Engineer: The target is dehydrogenase/reductase SDR family member 4: MSTKLNGKVAVITASTEGIGLAIAKRLASDGASVVISSRKLKKVTKAVDLLKKMGYQQVYGCRCHIGVAEDRKNLFRETMSIFGRIDIFVSNAAVNPFLGKILDCPQQVWDKIFDINVRAPFLMVKDAVPLIKKSQGGSVVFISSVAAYNPMRKIGAYSVSKTALLGLTKVLSQSLIEDNIRVNCVAPGVVETKSSRTIIAGNKTILEEIPLNRVAAPEEIAAVVSFLVSDDASYVSGETVTVAGGMISHL

The starting nanobody is: EVQLQASGGGLVQAGGSLRLSCAASGSFIYIVEWAWYRQSPGKERELVAKSTSRGTSYADSVKGRFTISNDAAKNTVDLQMNSLKPEDTAVYYCNAQPIIFADGGLWLEGVWGQGTQVTVSS

Structure prediction before any mutation:
């Protein structure tokens, strides 16, 4: 168990499963107090119970739909009530309710994608910054995607929304210098389930687009977030770190 | 959720041919690998053929007789089985490795079809 985040409080959106849960678990194991959030209270409760059973006592859960202004404000209000500070904000929530050609994407779906993947993350940073300033600074991490660099035809609107986070990262990193707040981004590649790790009849799936010839575990994404929010990354701001096993330009 | 539906099995005499087909449905971005496996009674499931964007490969026991091919527009994979032998008798399974959107990101989540019986008589 690391101590590099002792005394820090982290808020992670969409952190009840997948990459977000791996991030919450990793930051807790580094000594941070963590706030678990997602749209579903049952999933929030389950994730909090999991982390407490693992021995992490400084864990709080809050239901939050990031598209709803009152939920965003409540998330930070409850964090301040329970832990008294915010040092780290990790924006992991994202949606893509449409698979198809980009020109077939309904306007309503396009608006939803941008509302959740771009607008809400921005508004959450806007709400979080005054509180992080009270901690004499901190760190913000956006979770983007390799699709931000190499858009994929069936997830075009999603891909564009993830590219927007790259620009948001750069602008916010410049704007928050005087507040002692670093802003960075992680762009994950393809992540595996436990079932996909099984070698069947001597066959290992070869992902030739990925030079490391495997997909990532969620924990490998979380490790980069842990670095970026720690003091070891004190000279890293405005950067996007691709964590995709060398995958570039052929998704 | 991605689902695979296999078809085309049956009974055939030695030296004959069969074509197996497998269709993917559901929500996925694309499939990085298609494969056919087979399992004879009392034996472990074995890889027969696979297809990726870089090419195809085959088990030594079927090279020259079986051909795997896929249709990206239809999201199907076929196994053309020629010069069938009694030892090719098995339950045949298709497998796909789709990239899907889940939990705000991209995931690889392998999926299996139901088996289809191939019986080759002398």
């Amino acid at each position: 168990m690391s101590t590099k985040l002792n005394g820090k409080v982290a808020v992670i959106t969409a952190s009840t499963e997948g990459i977000g849960l791996a991030i919450a678990k990793r930051l807790a194991s580094d000594g941070a107090s963590v706030v678990i959030s997602s749209r579903k209270l049952k999933k929030v409760t389950k994730a909090v119970d999991l982390l407490k059973k693992m021995g992490y006592q400084q864990v709080y859960g809050c239901r939050c739909h990031i598209g709803v202004a009152e939920d965003r404000k409540n998330l930070f209000r409850e964090t301040m009530s329970i832990f008294g500070r915010i040092d780290i904000f990790v924006s992991n929530a994202a949606v893509n309710p449409f698979l198809g050609k980009i020109l077939d994407c309904p306007q309503q779906v396009w608006d939803k994608i941008f509302d959740i993947n771009v607008r809400a993350p921005f508004l959450m940073v806007k709400d979080a910054v005054p509180l992080i300033k009270k901690s004499q600074g901190g760190s913000v991490v956006f979770i983007s995607s390799v699709a931000a660099y190499n858009p994929m035809r069936k997830i075009g609107a999603y891909s564009v929304s993830k590219t927007a986070l790259l620009g948001l990262t750069k602008v916010l990193s410049q704007s928050l210098i005087e507040d002692n707040i670093r802003v960075n981004c992680v762009a994950p590649g393809v992540v595996e389930t436990k079932s996909s790790r099984t070698i069947i009849a001597g066959n290992k799936t070869i992902l030739e687009e990925i030079p490391l010839n495997r997909v990532a575990a969620p924990e490998e994404i979380a490790a980069v977030v842990s670095f970026l929010v720690s003091d070891d990354a004190s000279y890293v701001s405005g950067e996007t770190v691709t964590v995709a096993g060398g995958m570039i330009s052929h998704l | 959720e991605v689902q695979l539906q296999a078809s085309g099995g049956g009974l055939v005499q030695a030296g004959g041919s069969l074509r197996l087909s497998c269709a993917a449905s559901g929500s996925f971005i694309y499939i990085v690998e298609w494969a056919w496996y087979r399992q004879s009674p009392g034996k472990e499931r074995e890889l027969v053929a696979k297809s990726t964007s870089r090419g195809t490969s085959y088990a030594d026991s079927v090279k020259g007789r079986f051909t795997i091919s896929n249709d990206a527009a239809k999201n199907t994979v076929d196994l053309q089985m020629n010069s069938l032998k009694p030892e090719d008798t098995a339950v045949y399974y298709c497998n796909a490795q789709p990239i899907i959107f889940a939990d705000g990101g991209l995931w690889l989540e392998g999926v299996w079809g139901q088996g289809t019986q191939v019986t080759v008589s002398s």

How does it sit?

Analyst: All structures and outcomes here are computed, with no measurements behind them. Numbering runs sequentially along each chain, without an antibody scheme.

In the binder's CDR3, L106 and L108 pair their backbones with target V191, while F101 rests against target V95, N96 and Y158. Binder I29 in CDR1 meets target K154 and I155. Binder E33, Y37, K50, R54 and Q97 line the target loop from I200 to E208.

Engineer: What does R54K+F101L+D103F do, across CDR2 and CDR3?

Analyst: It is strongly disfavored by the calculation. Originally, R54 forms a salt bridge with target E208, F101 supplies aromatic packing, and D103 sits near the like charge of target E17. The variant has no reliable pose, so its contacts cannot explain the loss, and no single edit can be blamed.

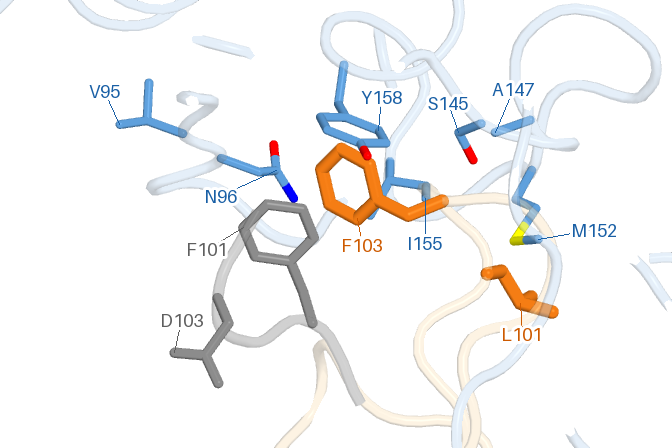
D103F and F101L overlaid on the earlier pose, with old side chains gray, new ones orange, and target residues including N96, I155 and Y158 blue. Dashes in these pictures mark polar contacts in a single prediction; the description keeps to bonds found in a majority of the models.

Engineer: And Q97D, in CDR3?

Analyst: That design is predicted to bind far more weakly. Q97 lies against target T205, and with aspartate the binder cannot be placed confidently. Binder E33 also contacts T205, so another acid may crowd negative charge there.

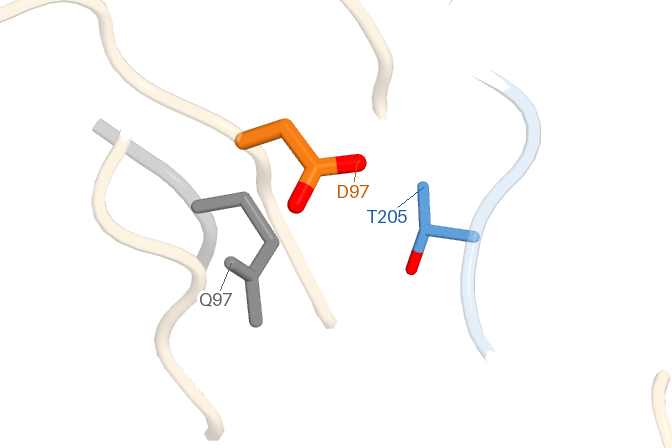
Q97D beside target T205.

Engineer: What about I29F, in CDR1?

Analyst: It is predicted to destabilize the complex severely. I29 nestles against target I155, with a backbone hydrogen bond to target K154. A rigid ring may be too bulky here, though no dependable pose shows this.

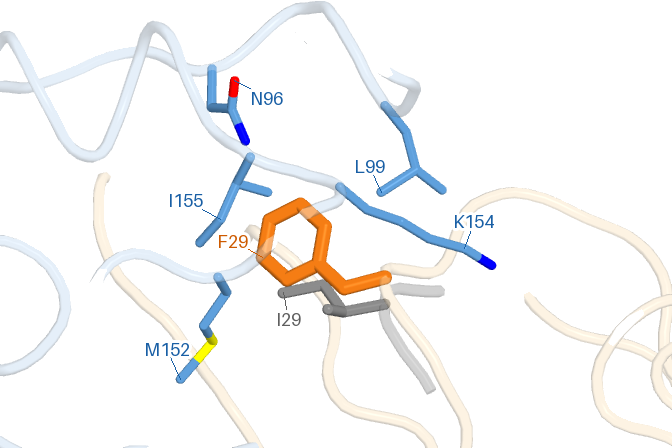
I29F among target N96, L99, M152, K154 and I155.

Engineer: How does T52F+F101L fare, in CDR2 and CDR3?

Analyst: It is predicted to bind more tightly and becomes the current lead. T52 only grazes target I206, whereas F52 settles against it. L101 keeps target N96 and Y158 and trades V95 for I155. Binder L108 gains contacts with target T193 and S196, while binder I29 and E33 lose hydrogen bonds to target K154 and T205, respectively. Better hydrophobic fit is plausible, but either edit could be responsible.

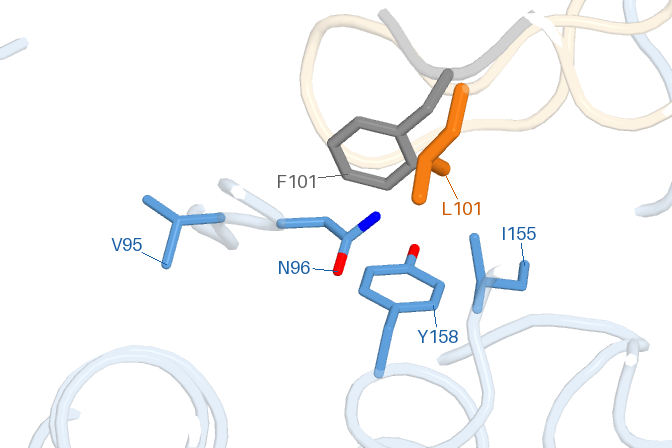
F101L with target V95, N96, I155 and Y158.

Engineer: With that pair carried forward, what does R54K do alone?

Analyst: Predicted binding is about the same. Lysine keeps the packing and backbone hydrogen bond with target E208 but drops the salt bridge. Binder S53 gains a backbone bond to E208, while binder Y37 and K50 lose hydrogen bonds to target N203. The salt bridge appears dispensable.

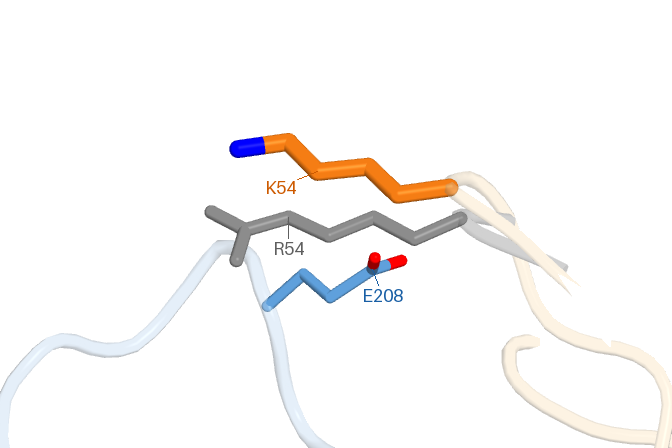
R54K beside target E208.

Engineer: And E109D, in CDR3?

Analyst: The calculation has no real preference, so E109 stays. Both acids lean on target T193, suggesting that this contact tolerates a shorter side chain.

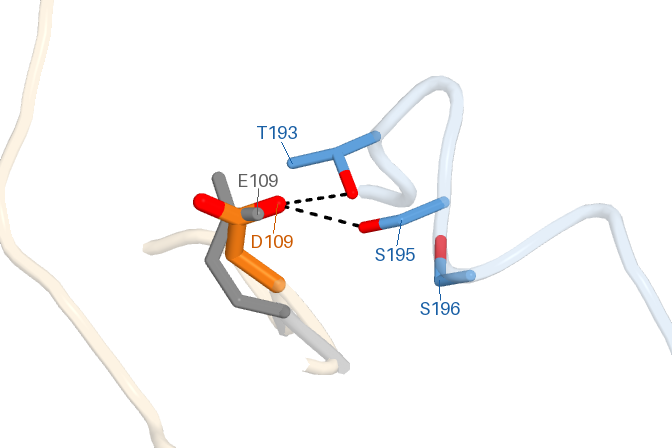
E109D near target T193, S195 and S196.

Engineer: What happens with E33Q+D103F, in CDR1 and CDR3?

Analyst: The design is predicted to bind more weakly than the current lead. Q33 still touches target T205 but loses the hydrogen bond to target N203, which also loses contact with binder L47 and K50. F103 removes the like charge beside target E17 and keeps the packing. The losses around N203 may outweigh that relief, although neither edit is isolated.

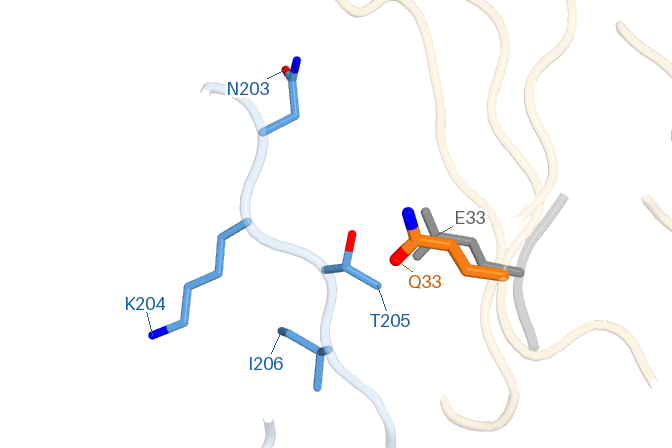
E33Q alongside target N203, K204, T205 and I206.

Engineer: How about S53G, in CDR2?

Analyst: Computed stability is essentially unchanged, and S53 stays. Glycine gives up serine's hydrogen bond to target E208 and hardly reaches that residue, so the bond seems to contribute little.

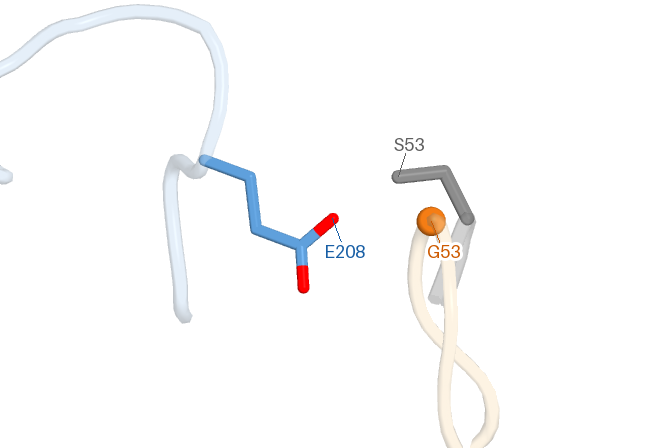
S53G near target E208.

Engineer: What does R54Y+L101N give?

Analyst: Much weaker predicted binding, with no trustworthy pose. Tyrosine removes the positive charge facing target E208, and asparagine puts a polar amide where leucine meets target N96, I155 and Y158. Losing that hydrophobic packing is a reasonable suspect, but the tyrosine could also be responsible.

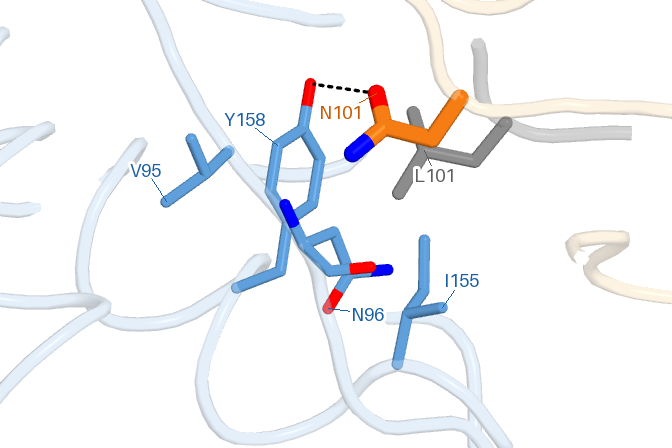
L101N with target V95, N96, I155 and Y158.

Engineer: And D103F+G105Q+W107Y, all in CDR3?

Analyst: This combination is favored by the calculation and becomes the current lead. G105 merely brushes target Y158, whereas Q105 reaches target I19 and P188 and hydrogen-bonds to the backbone of target S144. Y107 covers less surface than tryptophan, but retains target V191 and T193 and bonds to the I19 backbone. F103 rests on target E17 without charge repulsion.

Binder Y30 loses its hydrogen bond to target E209, and binder E109 loses target T193. Filling space while satisfying backbone polar groups may outweigh these losses, but the credit belongs to the set.

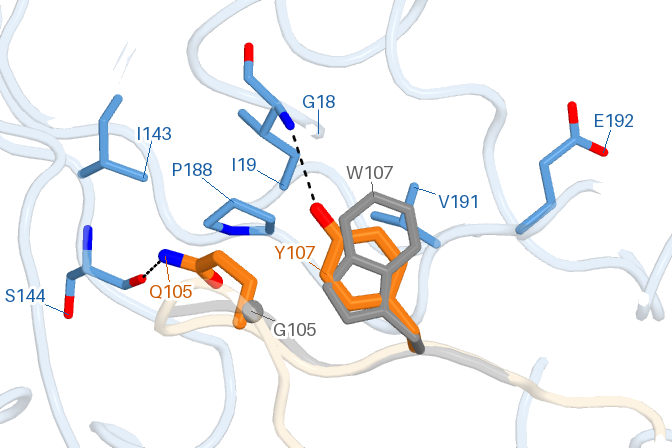
W107Y and G105Q among target residues including I19, S144, P188 and V191.

Engineer: Building on that, what does G110S do in CDR3?

Analyst: It is predicted to stabilize the complex and joins the current lead. Serine keeps glycine's backbone hydrogen bond to target S195 and adds packing there. Binder E33 regains its bond to target N203, and binder E109 returns to target T193. A small side chain may both fill a gap and steady the loop.

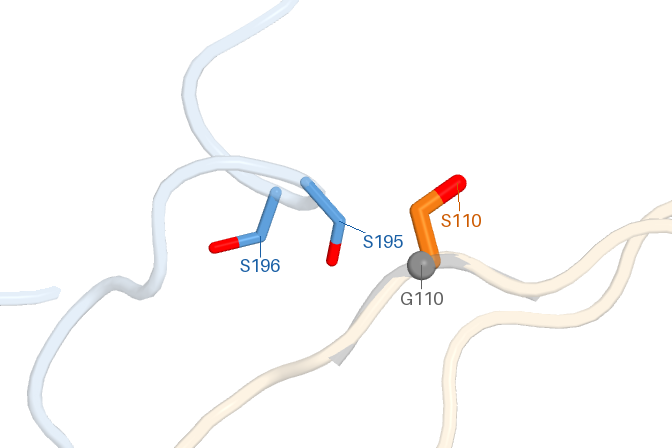
G110S beside target S195 and S196.

Engineer: What about R54K+Q97D+E109D?

Analyst: The calculation heavily disfavors it and yields no convincing pose. In the current lead, R54 touches target E208, Q97 hydrogen-bonds to target T205, and E109 touches target T193. R54K and E109D are each neutral on an earlier lead, so suspicion falls on Q97D, again with binder E33 present. A combined effect remains possible.

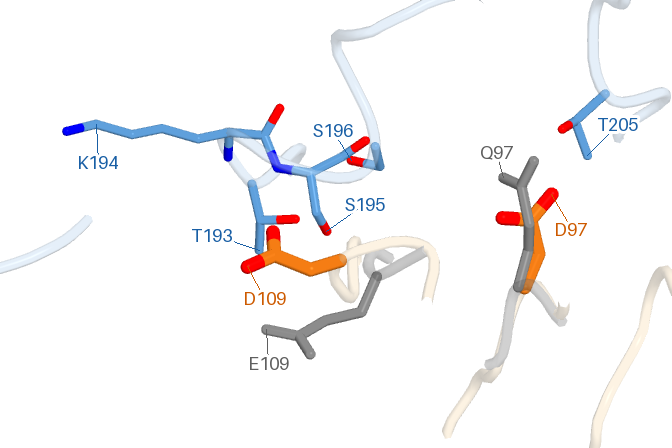
E109D and Q97D overlaid on the earlier pose, with target T193, K194, S195, S196 and T205.

Engineer: And E33Q+Q97D?

Analyst: Predicted binding holds about level, so the current lead stays. D97 preserves the hydrogen bond and packing with target T205. Q33 keeps target N203 and T205 and adds a bond to the backbone of target I206, while binder V32 gains contact with T205. This fits the idea that the region accepts an acid at binder position 33 or 97, but tolerates both together poorly.

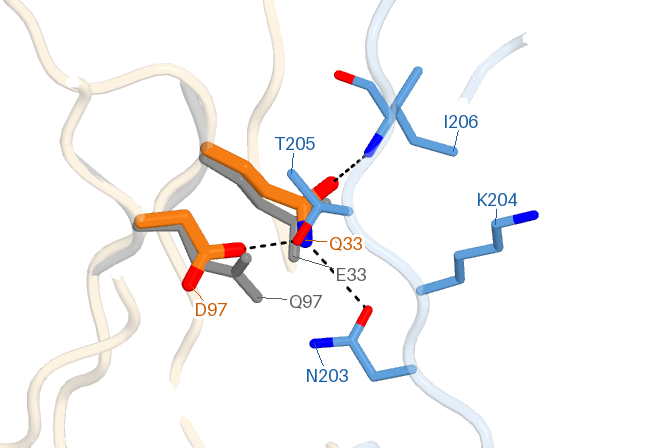
E33Q and Q97D along target N203, K204, T205 and I206.

Engineer: How does F28H+S53D fare, in CDR1 and CDR2?

Analyst: It is predicted to bind far more weakly, and its placement is uncertain. F28 only skims target L99 and K154, while S53 hydrogen-bonds to target E208. Aspartate could repel that glutamate, but the histidine may matter as well.

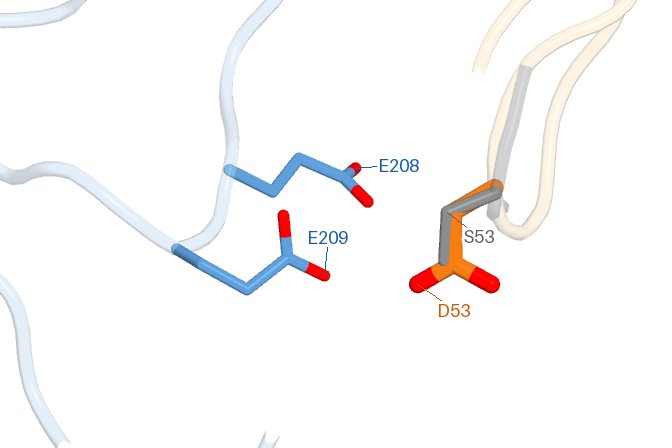
S53D overlaid on the earlier pose, near target E208 and E209.

Engineer: What does F28Y do?

Analyst: It is sharply disfavored by the calculation. Phenylalanine's faint contact with target L99 and K154 gives way to no persistent contact, and binder Q97 loses its packing against target T205. These changes do not explain so large an effect from an added hydroxyl.

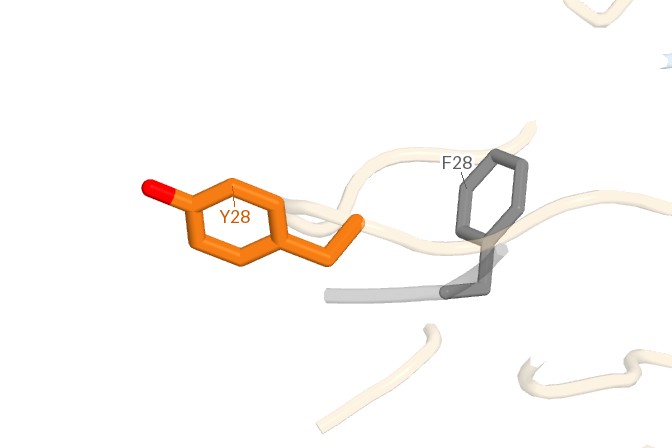
F28Y with the old binder overlaid on the new pose and no target residue close enough to draw.

Engineer: Which design is best overall?

Analyst: The one carrying T52F+F101L+D103F+G105Q+W107Y+G110S. It is predicted to bind far more tightly than the start, with a confidently modelled interface: EVQLQASGGGLVQAGGSLRLSCAASGSFIYIVEWAWYRQSPGKERELVAKSFSRGTSYADSVKGRFTISNDAAKNTVDLQMNSLKPEDTAVYYCNAQPIILAFGQLYLESVWGQGTQVTVSS

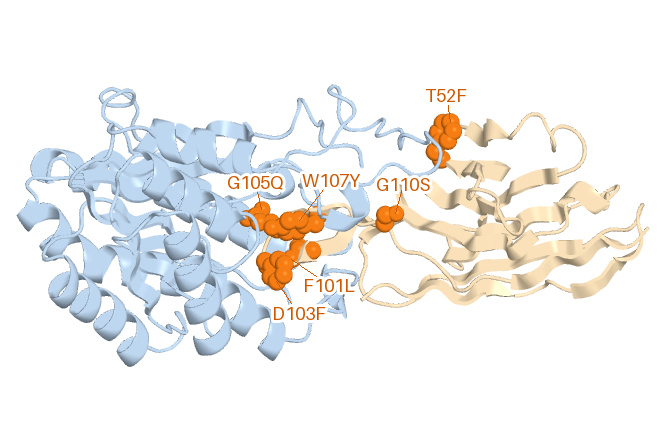
The final complex, with the target pale blue, the binder pale orange, and side chains that differ from the start as orange spheres.

Engineer: So what does this target want from a binder?

Analyst: The predictions favor a CDR3 whose L106 and L108 pair with the backbone of target V191. Around that anchor, they favor hydrophobic L101 against target I155 and Y158, uncharged F103 beside target E17, and Q105 and Y107 donating hydrogen bonds to the target backbone. Aromatic F52 covers target I206. Those edits are supported only in groups, whereas small, polar S110 against target S195 is supported alone.

The preferred design also keeps binder E33, Y37, K50 and Q97 as hydrogen-bonding partners for target N203 and T205. The predictions argue for retaining binder F28 and I29 and against acids at both 33 and 97. Less certainly, they discourage a polar residue at binder position 101 or an acid at 53.